Designing a minibinder for an M23 family metallopeptidase from Actinomycetota

Target sequence: MAVRTIVTTVVCGTAVALTAPPAAPPGGPYVSPLARVDVVAEFDPPARPWQPGHRGVDLAANPGDVVRAPAEGVVTFAGRVVDRGVVTIDHGDIRTTYEPVDPAVTTGDTLTAGATIGRIGEGAHCSQRCLHWGALLDSDYIDPLALLVRYAPVLKPPFEP

Starting binder: QSVDEIVDKIFKENYSPDILLILADIFGAENEDFEEFKKIVYSKDKDSRSEAKKIFRKILKKALNQ

Here is the predicted structure of the unmutated complex.
């Protein structure tokens, strides 16, 4: 009867750990609120006092497309304002805005990342079809695309025997 | 629904400064009005809500008359 001892050598300090993504912005990591990120109008803060600029991004969308929470948070507004549905989410230091969205959520709801918040509805911001996505850091608008962390997923194959 | 009715309805609610600021943006506030509005809605002055309401009415009138 032969007993085989298998010695596993742990090489400390040379292990290539799973590549941890860079630290996400507060309240993240963030994913896109739409299945596709097709920017039809970029973030363009106003340069002149009489200009509104563009305090978010417009992503191409079709009526009825599902809109999802980009990160965990709490719904701070969900309702109709004049001619469009609006959802807002508090993620901590970041607050995000979605219009035109027919809400599937209610103020006070706690969300996980990817949770459905509603569907693209009617509204006048985009003459055609888009989602306006805004982000506030404290009281200042930032480019919400900066919240998206562009990592290539690192897929480790299972160990083969 | 008139502008005044919409503004009254919005300001009857107890919305946070963040929500009011977001609504001002959604209606395309020109930067001068937006920055004045932002300063007022985050102010703790007793009269700030009345002042904010006046500016929001101006913003909404421009948005709906265009």
């Amino acid at each position: 009867m032969a007993v085989r001892t298998i010695v596993t050598t742990v090489v400390c300090g040379t292990a290539v750990a799973l590549t941890a993504p860079p630290a996400a912005p507060p309240g993240g990591p963030y994913v896109s609120p739409l299945a596709r990120v097709d920017v039809v109008a970029e973030f363009d803060p106003p340069a002149r006092p009489w200009q509104p600029g563009h305090r978010g991004v417009d992503l191409a969308a079709n009526p009825g497309d599902v809109v999802r929470a980009p990160a965990e948070g709490v719904v701070t507004f969900a309702g109709r304002v004049v001619d469009r549905g609006v959802v807002t989410i508090d993620h901590g230091d970041i607050r995000t805005t979605y219009e035109p969205v027919d809400p599937a959520v209610t103020t006070g709801d706690t969300l996980t990342a990817g949770a459905t918040i509603g569907r693209i509805g009617e509204g006048a911001h985009c003459s055609q079809r888009c989602l306006h996505w805004g982000a506030l850091l404290d009281s200042d608008y930032i480019d919400p695309l900066a919240l998206l962390v562009r990592y290539a997923p690192v897929l480790k194959p299972p160990f083969e025997p | 629904q008139s502008v005044d009715e919409i503004v009254d309805k919005i300001f009857k609610e107890n919305y946070s400064p963040d929500i009011l600021l977001i609504l001002a943006d959604i209606f395309g506030a020109e930067n001068e009005d937006f920055e004045e509005f932002k300063k007022i809605v985050y102010s703790k002055d007793k009269d700030s809500r009345s002042e904010a309401k006046k500016i929001f009415r101006k913003i909404l009138k421009k948005a709906l008359n265009q």

All structures and binding changes here are computed predictions, unconfirmed by measurement.

1. Q: Is the Y15I mutant predicted to be a stronger or a weaker binder than the starting design? A: A weaker one. Binder loop residue Y15 lies against target F77, which isoleucine only grazes. Binder L64 gains contact with target V82, while binder I26 loses target T97. An aromatic ring probably reaches F77 better than a short, branched side chain.

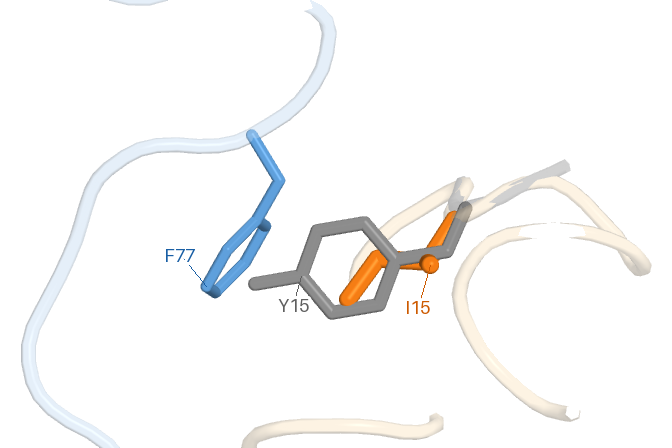
Y15I beside target F77, with the old side chain gray, the new one orange and target residues blue. Each close-up shows one of several predicted models, with close polar atoms joined by dashes; the description keeps to bonds found in a majority of the models.

2. Q: Relative to the running best, is I22H/N31Y/F34Y predicted to bind tighter or looser? A: Much looser. Both tyrosines keep their predecessors' contacts. H22, in binder helix 2, still meets target T88, T97 and L136 and adds R95, but binder I26 loses its backbone hydrogen bond to target R84. Polar histidine may suit this patch poorly, though no mutation is tested alone.

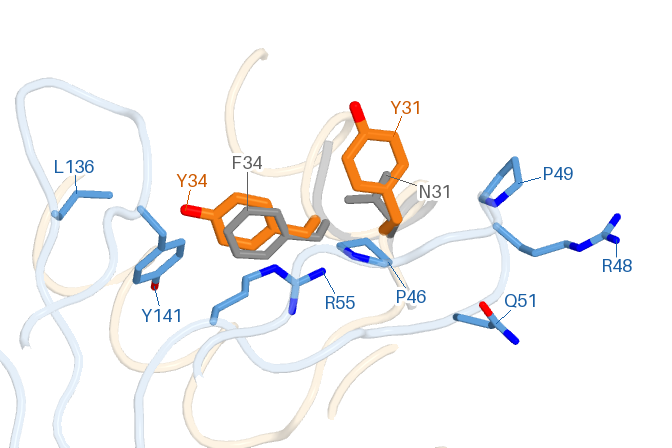
N31Y and F34Y with target P46, P49, Q51, R55 and Y141.

3. Q: Is F27H/E32R/L60I predicted to be harmful or helpful? A: Harmful, apparently. Binder H27 keeps target V81 and V82, but sets a polar ring against nonpolar valines. Binder R32 loses the backbone hydrogen bond that E32 makes with target P49. Either could matter; position 60 has no steady contact before or after.

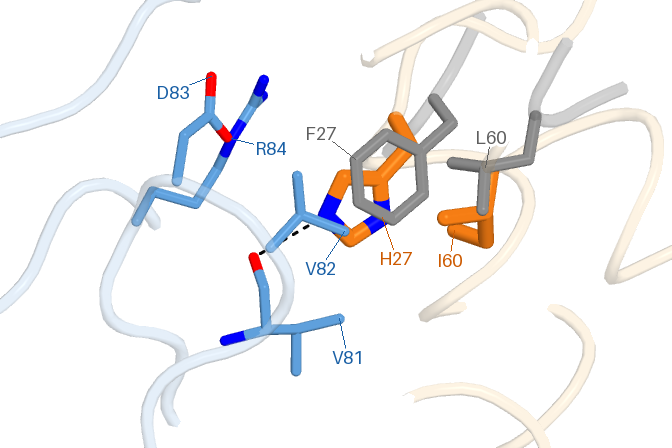
F27H and L60I near target V81, V82, D83 and R84.

4. Q: Which better describes D18E/E32N/A63Y in the predictions: a stronger binder than the running best, or a weaker one? A: A stronger binder, and it becomes the running best. The longer binder E18 keeps the salt bridge to target R95 and also packs against it. Binder N32 preserves the backbone bond to target P49. In binder helix 4, where alanine has no steady contact, Y63 rests on target D83 and hydrogen-bonds to D83 and R84. Together these seem to outweigh binder I26 losing target T97 and its backbone bond to R84.

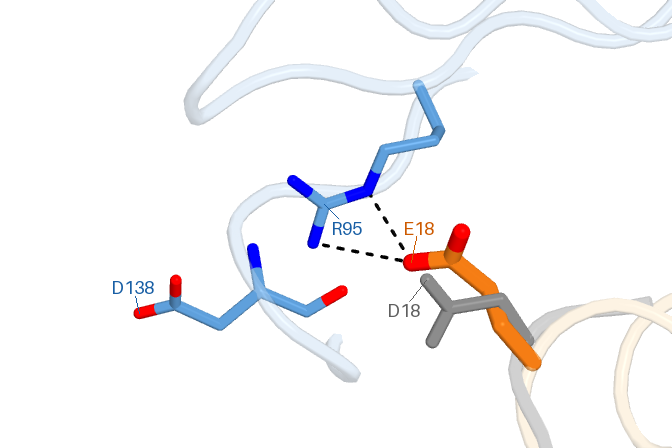
D18E with target R95 and D138.

5. Q: Relative to the running best, is L23F a tighter or a looser binder in the model? A: Tighter, so it is carried forward. In binder helix 2, leucine touches only target V81, whereas phenylalanine spans V81 and F77, although binder I19 gives up F77. The larger, flat ring probably covers this hydrophobic patch more fully.

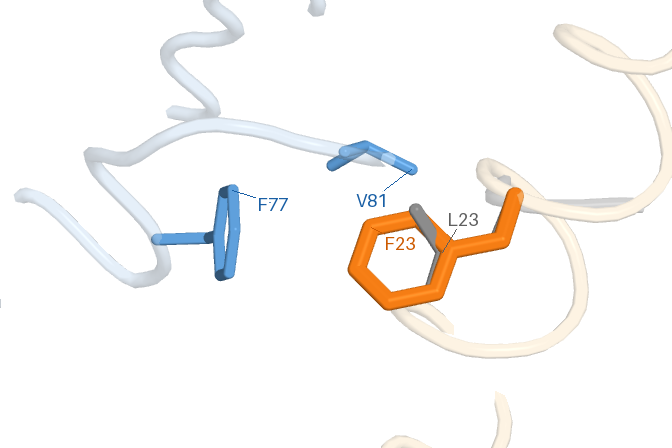
L23F with target F77 and V81.

6. Q: Is I22N/K38N/Y42F expected to harm or help binding? A: It appears very harmful, and no reliable bound arrangement emerges. In the running best, binder I22 sits on target T88, T97 and L136. Binder K38 forms a salt bridge with target D140 and a hydrogen bond to the S139 backbone, while binder Y42 rests on S139. Losing both a hydrophobic anchor and a positive charge could explain the result.

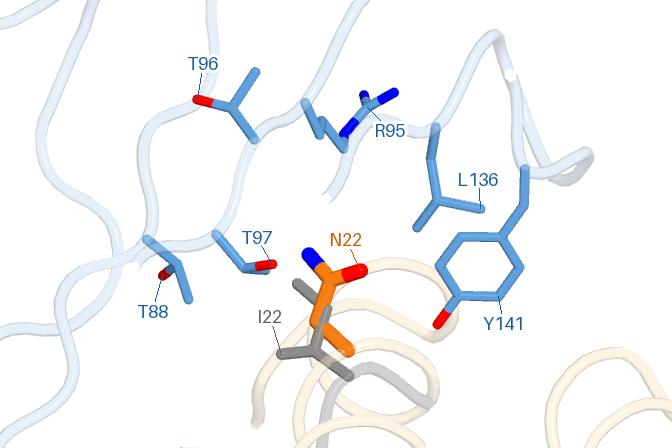
I22N among target T88, R95, T97, L136 and Y141.

7. Q: Is G28Y/E30T/K38S modelled as a stronger binder than the running best, or a weaker one? A: Far weaker, and the binder shifts position. Its short S38 loses target S139 and D140, its T30 loses target W50, and its Y28 skims target H125 where glycine skims P52. Binder E35 picks up W50, but helix 2 sheds contacts with target R95, T76 and T88. The shift makes individual effects hard to separate.

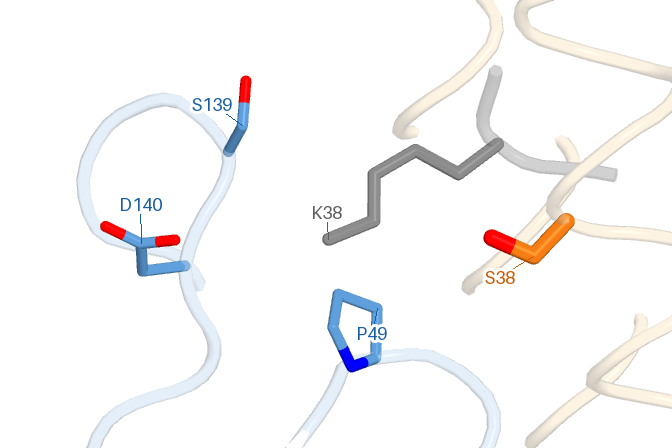
K38S with target P49, S139 and D140.

8. Q: Relative to the running best, is the predicted binding of Y15S/F23W/E30K tighter or looser? A: Much looser. Binder S15 loses target F77, and binder K30 leaves target W50. Binder W23 still covers target F77 and V81, yet binder I6, I22 and I26 lose target V82, T88 and R84, respectively. Tryptophan may be too bulky, though the lost loop contacts could equally be responsible.

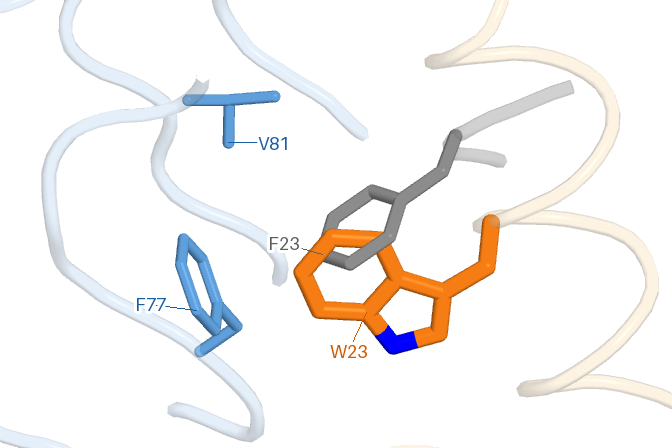
F23W with target F77 and V81.

9. Q: Do the predictions make F23I/N32K/Y63A harmful or helpful? A: Very harmful, apparently. Binder I23 keeps target V81 but not F77, and binder A63 gives up the hydrogen bonds to target D83 and R84. Binder Y42 also leaves target S139. Since binder K32 retains its backbone bond to target P49, the two missing aromatic side chains are the likelier cause.

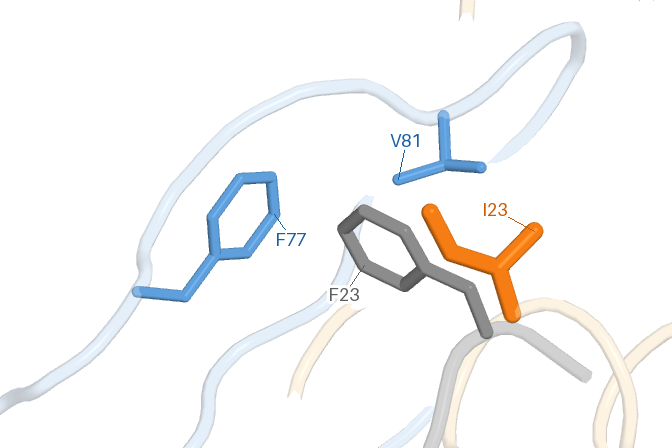
F23I with target F77 and V81.

10. Q: Which better describes L21I/G28I/F34Y as computed: stronger than the running best, or weaker? A: Far weaker, with no trustworthy placement on the target. Beforehand, binder L21 and G28 only brush the target, while binder F34 packs against target R55 and Y141. Branched isoleucine may deny the loop a backbone shape that glycine allows, but the contacts cannot settle this.

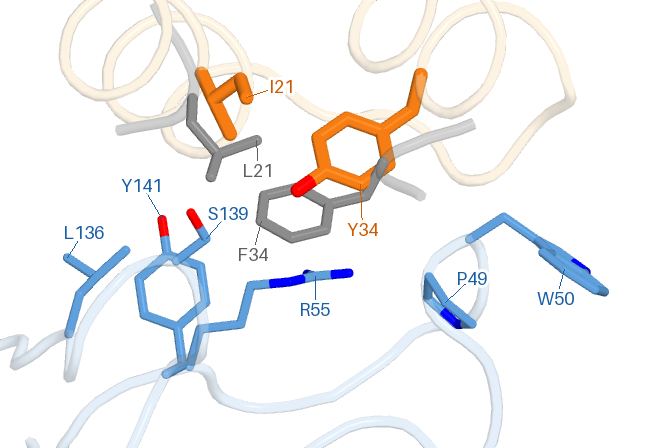
F34Y and L21I near target P49, W50, R55, L136, S139 and Y141.

11. Q: Relative to the running best, is E18K/L21V/K38Y expected to bind tighter or looser? A: Much looser, and the model cannot place it with confidence. The binder now carries a positive charge where E18 meets positive target R95, and lacks the lysine that pairs with target D140. Both changes plausibly spoil the charge match; the effect of shrinking peripheral binder L21 is unclear.

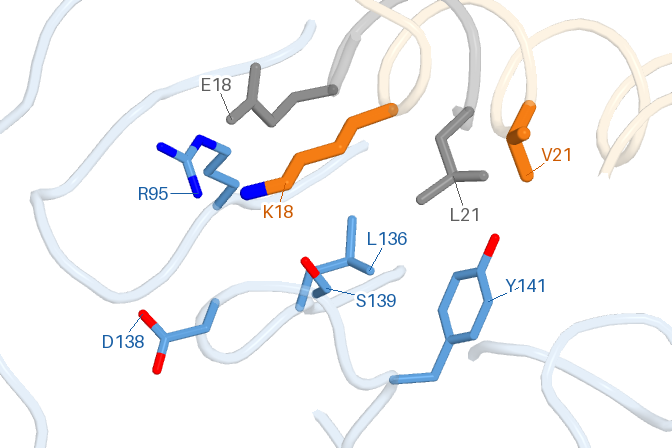
E18K and L21V with target R95, L136, D138, S139 and Y141.

12. Q: Is F23I/G28L/F34M harmful or helpful to predicted binding? A: Very harmful, apparently. Binder I23 again misses target F77, and binder L28 finds no steady partner. In binder helix 3, M34 loses target R55 and Y141, K38 loses its salt bridge to target D140, and Y42 leaves target S139. The ring of F34 may help seat this helix.

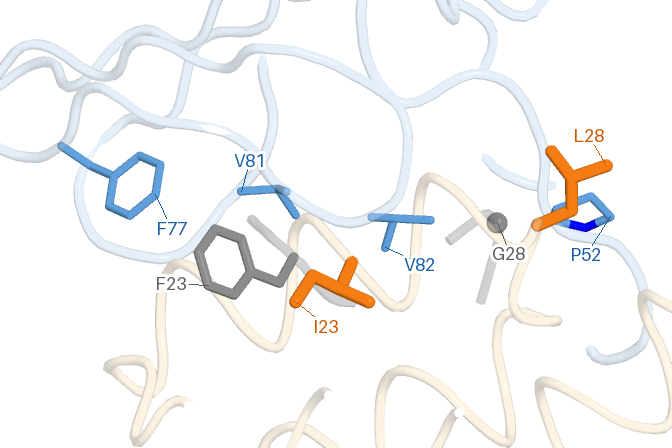
F23I and G28L near target P52, F77, V81 and V82.

13. Q: Is F27L/E30L/K62R predicted to be a stronger binder than the running best, or a weaker one? A: A stronger binder, and all three mutations are kept. Binder L30 touches target P52 as well as the W50 that glutamate reaches, and a nonpolar side chain plausibly suits those rings better. Binder L27 keeps target V82 but releases V81, and binder I6 loses V82. Binder position 62 stays off the interface. L30 is the likeliest contributor, though it is not tested alone.

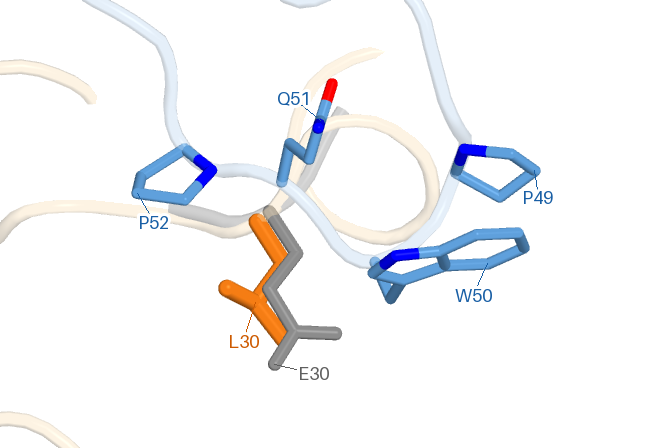
E30L with target P49, W50, Q51 and P52.

14. Q: Relative to the running best, is N31L/K39R/K58R modelled as tighter or looser? A: Neither; predicted affinity is about the same, and the running best stands. Binder L31 keeps asparagine's packing on target P46 and P49 and its backbone bonds to P49 and Q51. It adds target R48, and binder L30 adds Q51, without evident benefit. Binder positions 39 and 58 make no steady contact.

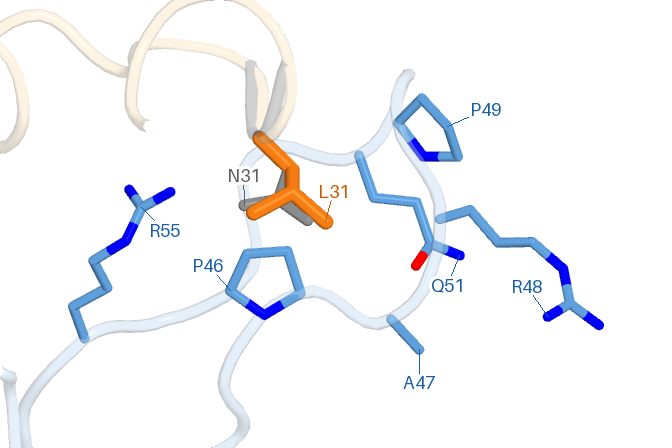
N31L beside target P46, R48, P49 and Q51.

15. Q: Is I22F/D25E/F34P computed to be harmful or helpful? A: Very harmful, apparently, leaving no dependable bound structure. Phenylalanine may crowd the site of binder I22 on target T88, T97 and L136. Lengthening binder D25 may disturb its salt bridge to target R55. Proline removes the binder ring that lies on target R55 and Y141, and may distort helix 3. Any of these could suffice.

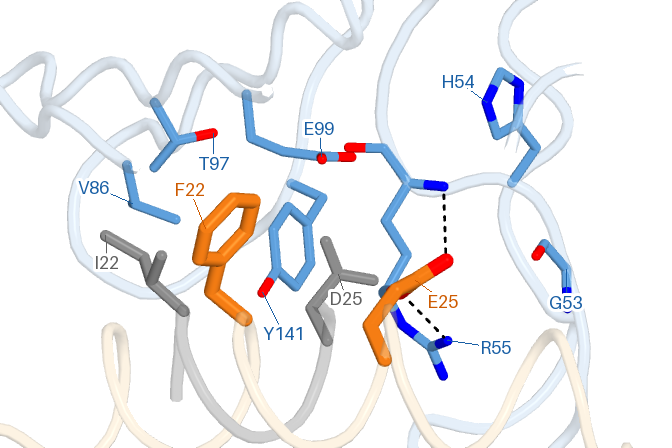
I22F and D25E near target R55, V86, T97, E99 and Y141.

16. Q: Which better describes N31L/K39R/S50E in the model: stronger than the running best, or weaker? A: Neither; it is predicted to bind about equally and is not kept. Binder L31 adds target A47 and R48, binder L30 adds target Q51, and binder positions 39 and 50 remain off the interface. Position 31 probably works mainly through its backbone bonds, which survive the swap.

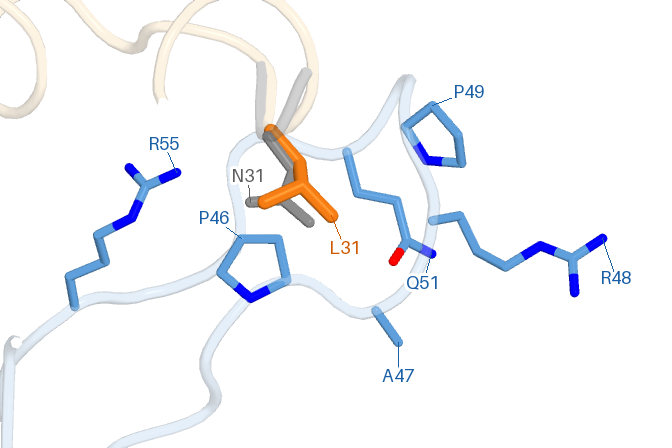
N31L with target P46, A47, R48, P49 and Q51.

The best design overall is mutant 13, carrying D18E/L23F/F27L/E30L/E32N/K62R/A63Y. It has a confidently modelled interface and is predicted to bind far better than the start.

Final binder: QSVDEIVDKIFKENYSPEILLIFADILGALNNDFEEFKKIVYSKDKDSRSEAKKIFRKILKRYLNQ

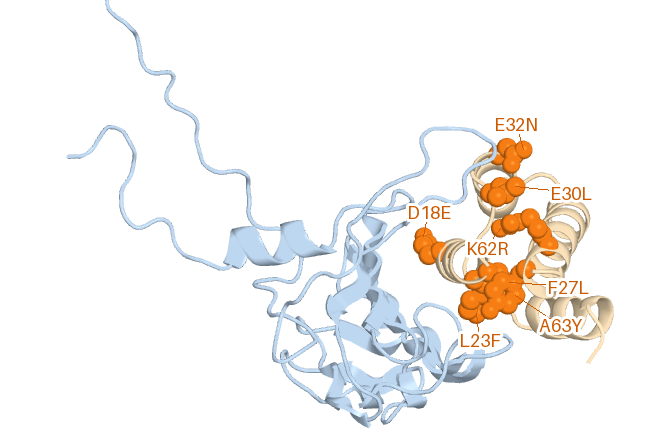
The final complex, with the target pale blue, the binder pale orange and side chains that differ from the start as orange spheres.

What does this target want? The predictions favor a nonpolar face on binder helix 2: I19 and I22 over target T76, T88, T97 and L136, F23 across target F77 and V81, and I26 and L27 on target R84, V86 and V82. The clearest single-mutation evidence supports phenylalanine over leucine at binder position 23, and tyrosine over isoleucine at 15, both facing target F77.

Around that face, the predictions favor binder E18 by target R95, binder D25 and F34 against target R55 and Y141, and binder K38 pairing with target D140. They also favor binder L30 on target W50 and P52, and binder Y63 hydrogen-bonding to target D83 and R84. Binder positions 31 and 32 grip the target loop around P49 through their backbones, and position 31 accepts asparagine or leucine.

The predictions argue against replacing binder I22, G28, F34 or K38, reversing the charge at 18, or putting isoleucine or tryptophan at 23. These warnings come from combined mutations, so each is less certain than the result for the mutant as a whole.